The site on this heavy-metal-associated domain-containing protein from Actinomycetota poses a mixed chemical problem. Its helices and loops place acidic and basic side chains close together, next to strands with exposed nonpolar groups, so an antibody Fv must accommodate both charge and shape. All structures and outcomes here come from computational prediction rather than measurement, and real binding may differ.

Target: MDEFVLGVTGMDCGACERRIEVSLGKVAGVRRVFADHDANQVRVVLDQGGSEAAVRATITAAGFQVKL

Starting Fv: VH: QVQLVQSGAEVKKPGSSVKVSCKASGGTYSDNQISWVRQAPGQGLEWMGWIDLTDSLKNYAQKFQGRVIITADESSNTAYMELNSLKSEDTAVYYCAKDGYYYDSSGNIIPIPGFSIWGQGTMVTVSS VL: DIVLTQTPLSLPVSLGDQASISCRSSQSLLGFFGNQKLHWYLQKPGQSPKLLIYKVSNRLSGVPDRFSGSGSGTDFTLKISRVEAEDLGVYFCSQDVTGTEITFGAGTKLELK

The predicted pose of the binder on its target:
């Protein structure tokens, strides 16, 4: 079980946080998501078989920018 | 500021469905999410779900999963909430609501968490 | 689900009184980032709810400064320093700390004695 924090920009509001949380909740292996637009960060908890690359791709597809 | 205008009151029989509309208009900036919240007579507020009008991404409250269908028509800036298999307990005022915003001293749009923009409500009465 | 418990359910007051309304959460609302998405609404008879305070203590523009919010973790308070007639109605707290569900307290009715 992995846990990591991504820098994410383009989140301007609570609606953006909800959009990211719902989008990532649909990704295989994603167990928990916490997004905060004031911090410009998203914390993700992955099960075994979860992919950080899939998480990053999903955030980009949702219209936000992932740092690092 | 954005305004939300809802469809008119409805009277329904048990076992039927209702579909309430919520049209967003006005304003130059806002997020595209609309939530649905209901209130039975003399009772508190229950969140039902939200939809993003741009791509119909949605999330439902667990209580309503399987009975509620929330849809959107982006071209008319309208969200719809359909509740199926109605029971007398579904008699309530149904609201649409969304996060608001304000302009800072520099003219930037600053979003406000929490529902600062509400529709006028739609009374749905379920009776035999 | 996170349950919000408001006390009292009914708060009779005289105009000019200080009023204090409690909202207690079944789980801490301190998210991973420490931000607390606890909000307060007023609903007057026959009207839609109106947002007063967002994120514990931030007054919405146009909300009088006699309203203040405070608290952390599981315990939150809305205070009205000097109740006016326009303040009468039902007050709700709400939370949306996680992406799972938005929940509301049952409400506190602020009414004249």
């Amino acid at each position: 079980m992995d846990e990591f924090v991504l820098g994410v920009t383009g989140m301007d509001c609570g609606a953006c946080e909800r959009r990211i949380e719902v989008s990532l909740g649909k990704v295989a292996g994603v167990r928990r998501v916490f997004a905060d637009h004031d911090a410009n960060q998203v914390r993700v908890v992955l099960d075994q078989g979860g992919s950080e690359a899939a998480v990053r791709a999903t955030i980009t597809a949702a219209g936000f920018q992932v740092k690092l | 500021q954005v305004q939300l205008v809802q469809s008119g009151a409805e009277v329904k029989k048990p076992g039927s469905s209702v579909k309430v509309s919520c049209k967003a208009s006005g304003g130059t900036y806002s997020d595209n999410q609309i939530s649905w919240v209901r209130q039975a007579p003399g009772q508190g507020l229950e969140w039902m779900g939200w939809i993003d009008l741009t791509d119909s991404l949605k999330n439902y409250a667990q209580k309503f999963q399987g009975r509620v269908i929330i849809t959107a028509d982006e071209s008319s800036n309208t969200a719809y909430m359909e509740l199926n298999s109605l029971k007398s307990e579904d008699t309530a005022v149904y609201y649409c609501a969304k996060d608001g915003y304000y302009y800072d001293s520099s003219g930037n749009i600053i979003p406000i968490p929490g529902f600062s923009i509400w529709g006028q409500g739609t009374m749905v009465t379920v009776s035999s | 689900d996170i349950v919000l418990t408001q006390t009292p359910l009914s708060l009779p007051v005289s105009l000019g009184d200080q009023a204090s309304i409690s909202c207690r959460s079944s789980q801490s609302l301190l998210g991973f980032f420490g931000n607390q998405k606890l909000h307060w609404y007023l609903q007057k008879p026959g009207q839609s709810p109106k947002l007063l305070i967002y994120k514990v203590s931030n007054r919405l523009s146009g909300v009088p400064d006699r309203f203040s919010g405070s608290g952390s973790g599981t315990d939150f308070t809305l205070k009205i320093s000097r109740v006016e007639a326009e303040d009468l109605g039902v007050y709700f707290c709400s939370q949306d700390v996680t992406g799972t569900e938005i929940t509301f307290g049952a409400g506190t009715k602020l009414e004249l004695k």

Numbering is sequential along each chain. Binder residues are labelled heavy or light; all others belong to the target. Each trial is compared with the reference, the best design up to that point.

## Trial 1

Heavy D52G + light K55N removes salt bridges to Arg19 and Asp38, respectively. Carrying both, the binder is predicted to attach far less firmly. No reliable pose emerges. Lost charge pairing is a likely cause, though the two contributions cannot be separated.

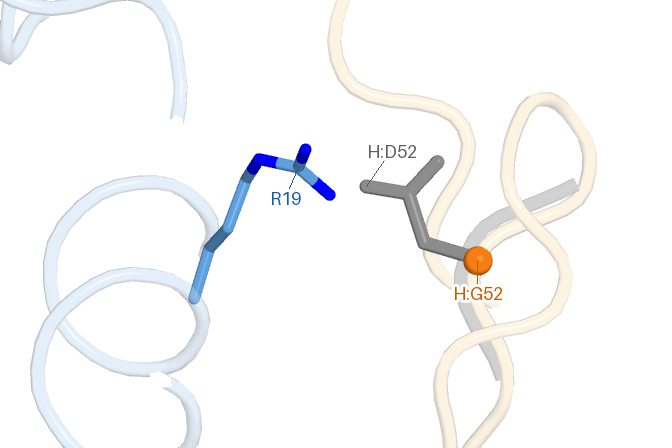
Heavy D52G near Arg19, laid onto the reference pose, with the old side chain gray, the new one orange and target residues blue. Throughout, dashed lines are the polar contacts of just the one model drawn; the text follows the consensus of the predictions, so the two can differ.

## Trial 2

In heavy Y29F + L57T, heavy Tyr29 has no steady contact, while heavy Leu57 rests against Arg19 and Val22. The pair may render the binder less potent in the model. Its placement is uncertain; the shorter threonine perhaps covers this helix poorly.

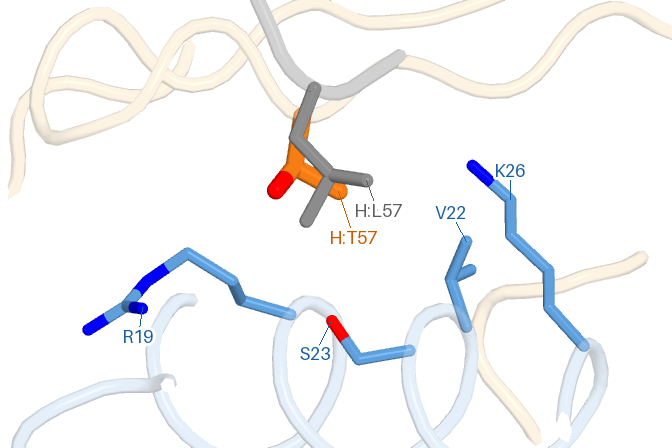
Heavy L57T with Arg19, Val22, Ser23 and Lys26.

## Trial 3

Heavy Y29N alone replaces that same tyrosine. The predicted interface is about as stable as before. Asparagine also makes no lasting contact, suggesting that the ring is dispensable. The reference is unchanged.

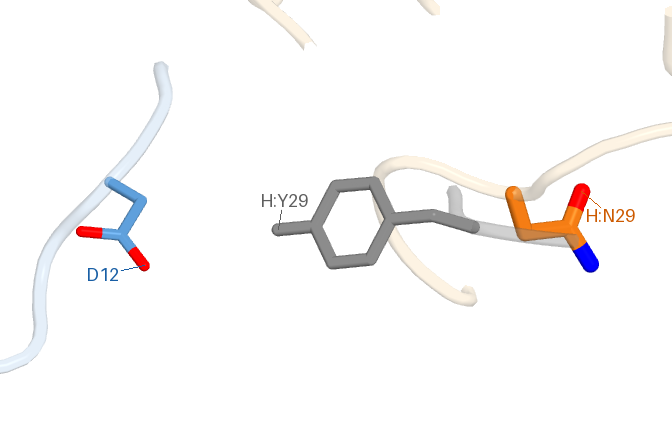
Heavy Y29N with Asp12.

## Trial 4

Heavy Y29W + L57Q + light F32Y + D96N revisits both heavy positions, and alters light Phe32, which lies against Arg43, and light Asp96, which pairs with Arg18. The prediction: a worse binder. The complex is poorly defined. Neutralizing the aspartate or making heavy 57 polar could each contribute.

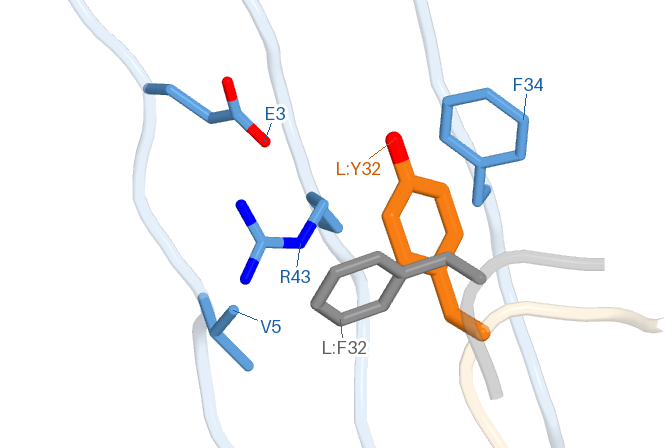
Light F32Y on the reference pose, with Val5, Phe34 and Arg43.

## Trial 5

Heavy D52Y + L57Y + P111Y + light K37T replaces the partners of Arg19, Val22, Cys13 and Glu17, respectively. The variant is expected to attach far less firmly. It has no dependable pose, possibly because it gives up salt bridges while adding bulky rings.

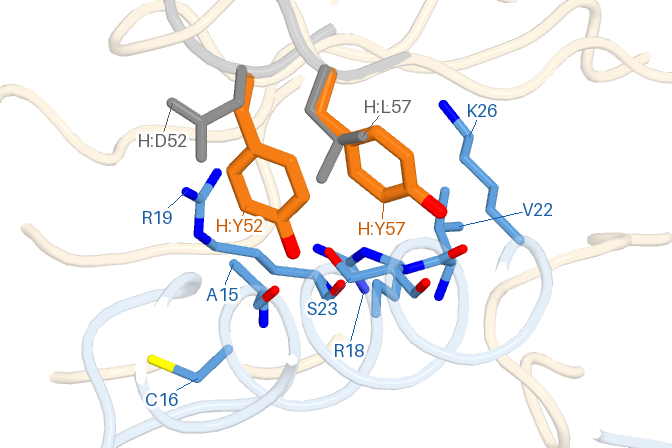
Heavy L57Y and D52Y on the reference pose, with Arg18, Arg19 and Val22.

## Trial 6

In light F33W + T98Q, light Phe33 in CDR-L1 lies across Phe34, Asp36 and Gln41 through Arg43, while light Thr98 in CDR-L3 grazes Glu21. The pair is predicted to render the binder more potent and is carried forward.

The tryptophan adds Ala35, Ala39 and a hydrogen bond to Gln41, leaving Val42. The glutamine hydrogen-bonds to the Val33 backbone and touches Phe34. Together they seem to suit the strands well enough to offset losing the salt bridge from light Asp96 to Arg18.

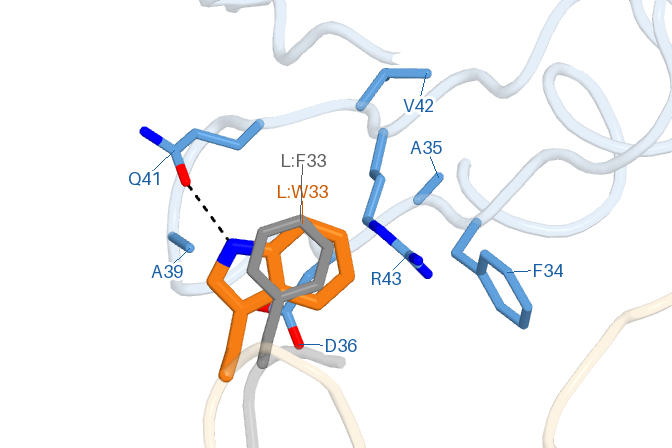
Light F33W with Phe34, Asp36, Gln41 and Arg43.

## Trial 7

Heavy Q33L + light W33F replaces a glutamine hydrogen-bonded to Arg18 and the Ala15 backbone, and reverts the tryptophan on the strands. The modelled interface is far less stable. Leucine touches Ala15 and Arg18, while phenylalanine loses Arg43 and the Gln41 bond. Light Asp96 regains Arg18, but neither new side chain can hydrogen-bond, which may contribute to the decline.

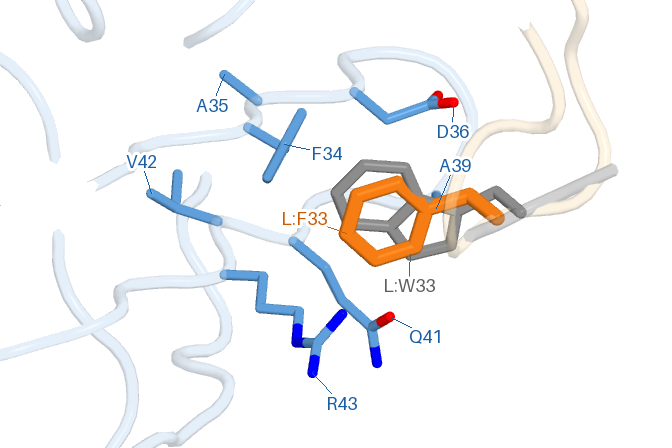
Light W33F with Phe34, Asp36, Gln41 and Arg43.

## Trial 8

Heavy D52Y + L57D + P111D + light D96S alters the partners of Arg19, Val22 and Cys13, plus an aspartate now only brushing Arg18. The expected result: a far worse binder. No clear binding mode appears. Acids at new positions apparently do not compensate for the residues removed.

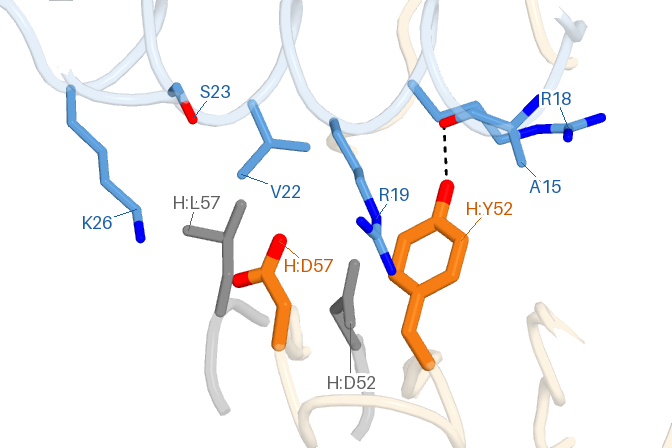
Heavy L57D and D52Y with Arg18, Arg19 and Val22.

## Trial 9

Light Q98V removes the glutamine that reaches Phe34 and the Val33 backbone. Carrying it, the binder is predicted to attach less firmly. Valine instead touches Glu17 and Glu21, and light Thr100 loses Val22. A long polar side chain probably suits the strand edge better than a short nonpolar one.

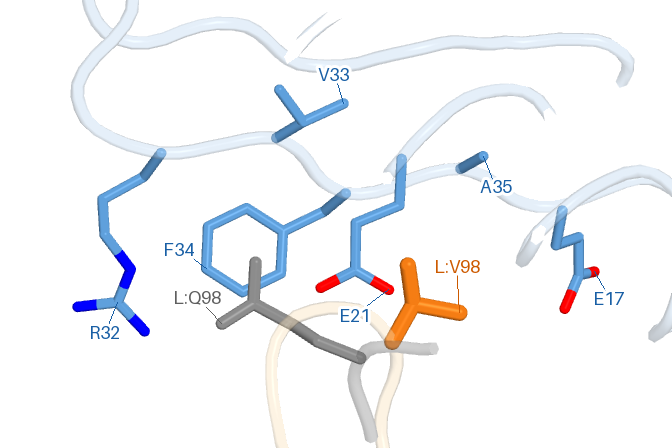
Light Q98V with Glu17, Glu21, Val33 and Phe34.

## Trial 10

Heavy Q33D replaces the CDR-H1 glutamine bonded to Ala15 and Arg18. It may render the binder more potent, according to the model, and enters the reference.

Aspartate keeps only the packing against Ala15. However, light Asp96 recovers its Arg18 salt bridge, and heavy Pro111 reaches Gly14 and His37. A small acid may suit this arginine-rich region, although it forms no salt bridge itself.

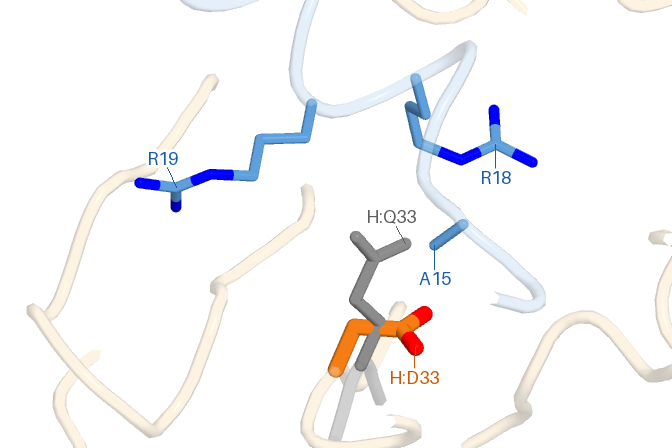
Heavy Q33D with Ala15, Arg18 and Arg19.

## Trial 11

Heavy D52S + L57Y + I110P + light D96M removes salt bridges to Arg19 and Arg18, a leucine spanning Arg19, Val22 and Lys26, and an isoleucine against His37. The computed interface is far less stable. The binder cannot be placed reliably; leaving the arginines short of acidic partners is one likely cause.

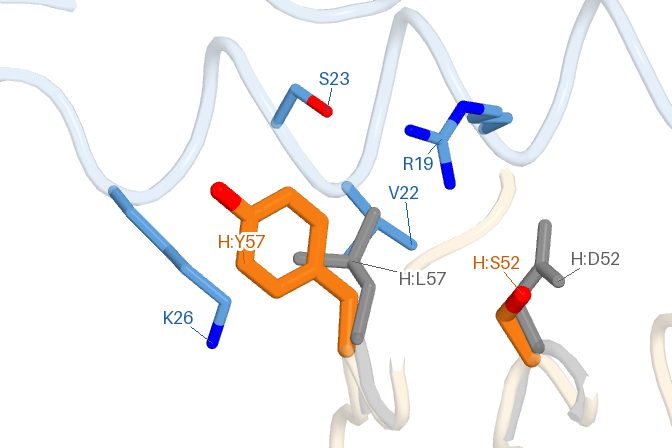
Heavy L57Y and D52S on the reference pose, with Arg19, Val22 and Lys26.

## Trial 12

Heavy D33Y replaces the aspartate beside Ala15. The prediction: a far worse binder. Tyrosine touches Ala15 and Arg19, but heavy Lys58 and light Gly99 lose backbone hydrogen bonds to Lys26 and Arg18. The large neutral ring probably displaces the helix from the binder.

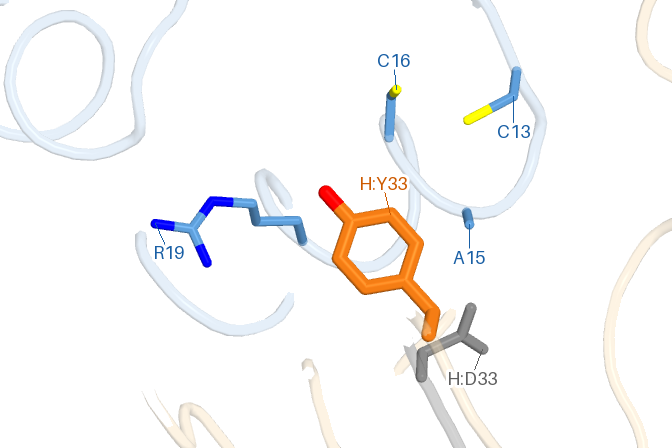
Heavy D33Y with Cys13, Ala15, Cys16 and Arg19.

## Trial 13

Heavy S30N + I112M + light F32Y + V97W changes a serine grazing Cys13, an isoleucine without steady contact, a phenylalanine against Val5 and Arg43, and a valine against Phe34. The variant is expected to attach more firmly and becomes the reference.

The new heavy residues skim Gly14, and the new light rings keep their predecessors' partners. Light Lys37 gains a salt bridge to Glu21, while light Gln98 leaves Phe34. Larger rings may cover the strands better, but no single substitution can be credited.

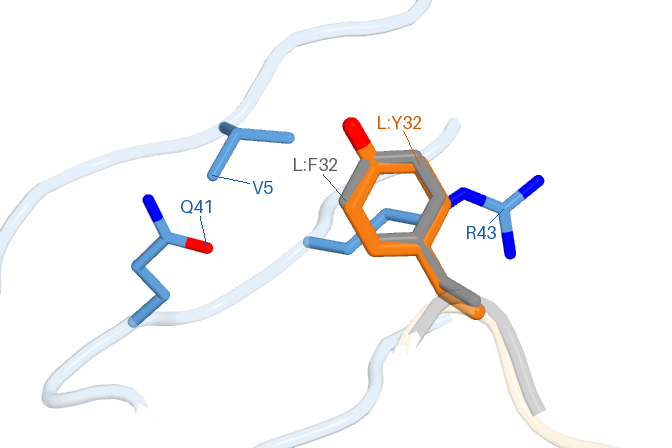
Light F32Y with Val5, Gln41 and Arg43.

## Trial 14

Heavy P111Q replaces the CDR-H3 proline against His37. The model suggests a far less potent binder. Glutamine hydrogen-bonds to the Gly14 backbone, but heavy Ile109 loses Asp12 and Cys13, and heavy Asp99 loses Ala15. Proline's rigidity likely holds the loop in shape.

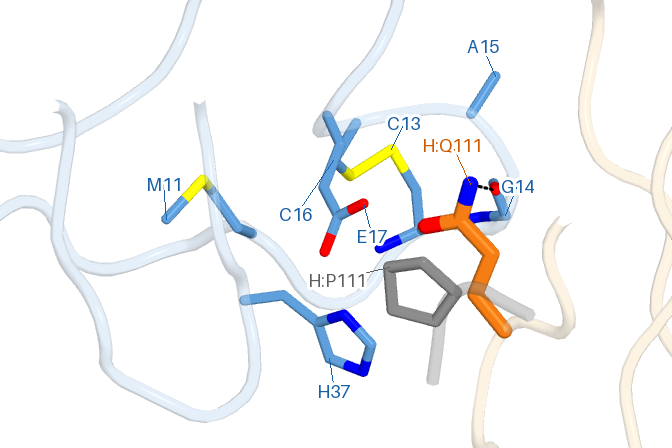
Heavy P111Q with Cys13, Gly14, Ala15 and His37.

## Trial 15

Light D96G removes a salt bridge to Arg18. The predicted interface is far less stable. Glycine makes no persistent contact, and heavy Asp99 also loses its Arg18 salt bridge. The two acids appear to hold this arginine jointly, consistent with the decline of every earlier variant that replaces light Asp96.

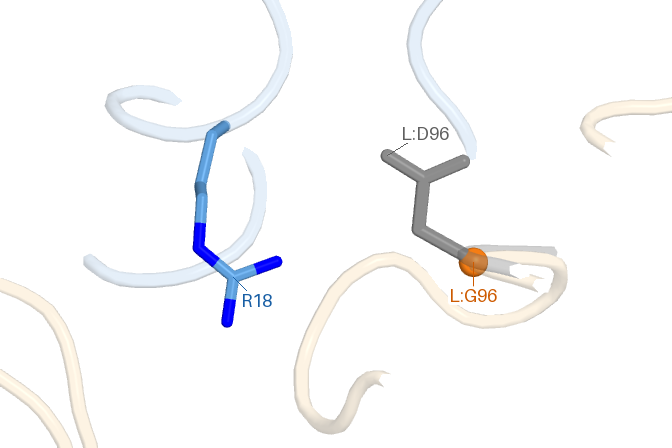
Light D96G with Arg18.

## Trial 16

Light N35Y replaces a CDR-L1 asparagine hydrogen-bonded to Asp36. The computed outcome: a far worse binder. Tyrosine bonds to the Ala35 backbone instead, while CDR-H3 loses contacts with Asp12, Cys13 and Ala15. Its bulk may shift the whole target.

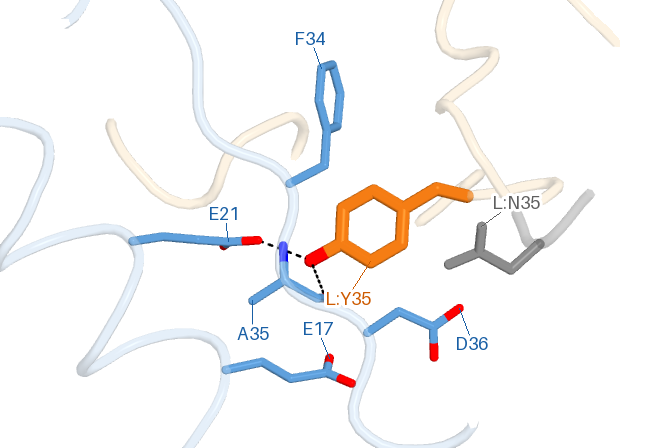
Light N35Y with Phe34, Ala35 and Asp36.

## Trial 17

Light Y32D replaces the ring against Val5 and Arg43. Carrying it, the binder is predicted to attach less firmly. Aspartate forms a salt bridge with Arg43 but leaves Val5, and light Trp33 loses Ala35. Aromatic coverage seems more valuable here than charge pairing.

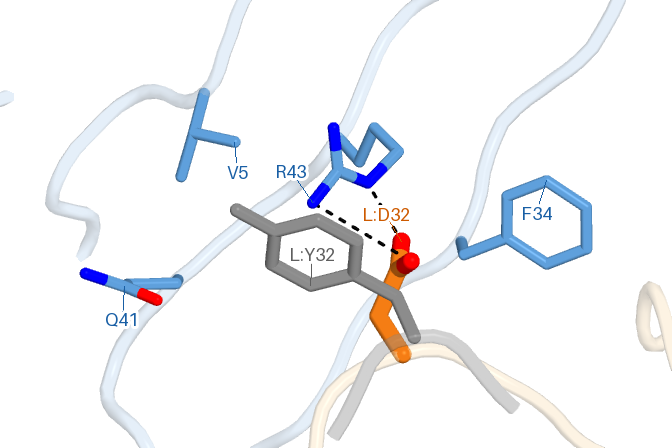
Light Y32D with Val5, Phe34, Gln41 and Arg43.

## Trial 18

Heavy D33N + N59H + F115R + light D96S alters residues that, respectively, touch Ala15, touch Val22, graze Arg18 and pair with Arg18. The set is expected to render the binder far less potent. Its pose is unresolved. Removing acids and adding an arginine near Arg18 probably creates an unfavorable charge balance.

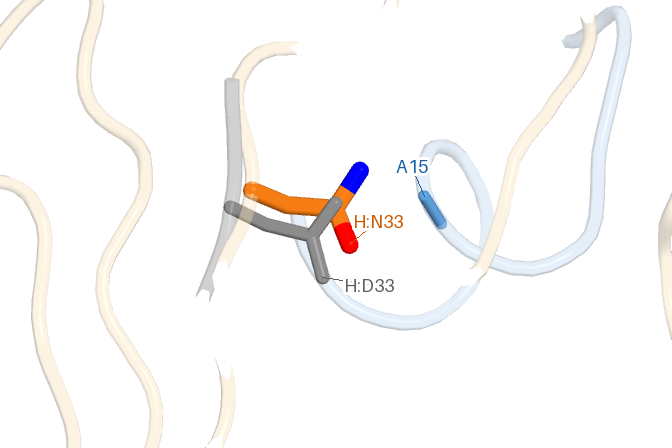
Heavy D33N with Ala15.

## The resulting design

The best design is that of trial 13, with heavy S30N + Q33D + I112M and light F32Y + F33W + V97W + T98Q. It is predicted to bind far better than the starting Fv, with a confidently modelled interface.

Final Fv: VH: QVQLVQSGAEVKKPGSSVKVSCKASGGTYNDNDISWVRQAPGQGLEWMGWIDLTDSLKNYAQKFQGRVIITADESSNTAYMELNSLKSEDTAVYYCAKDGYYYDSSGNIIPMPGFSIWGQGTMVTVSS VL: DIVLTQTPLSLPVSLGDQASISCRSSQSLLGYWGNQKLHWYLQKPGQSPKLLIYKVSNRLSGVPDRFSGSGSGTDFTLKISRVEAEDLGVYFCSQDWQGTEITFGAGTKLELK

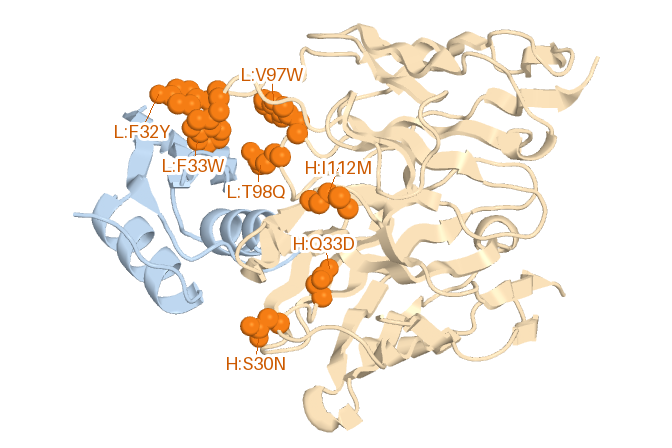
The final complex, with the target pale blue, the binder pale orange and side chains that differ from the start as orange spheres.

## What the target wants

On the helix, the predictions favor acids facing the arginines: light Asp96 and heavy Asp99 at Arg18, and heavy Asp52 and Asp55 at Arg19. A small acid suits heavy 33, and heavy Trp50 and Leu57 cover Val22. Light Lys37 pairs with Glu17 and Glu21, and light Lys55 with Asp38. Of these charge pairs, only that of light Asp96 is tested alone.

On the strands, they favor aromatic rings at light 32, 33 and 97, with hydrogen bonds from light Asn35 to Asp36 and light Gln98 to the Val33 backbone. Heavy Pro111 appears to shape CDR-H3 against His37 and the cysteine-bearing loop.

The predictions disfavor removing acids from the arginines, placing bulky rings at heavy 33 or light 35, replacing heavy Pro111, and accepting a new salt bridge or hydrogen bond at the cost of surrounding packing.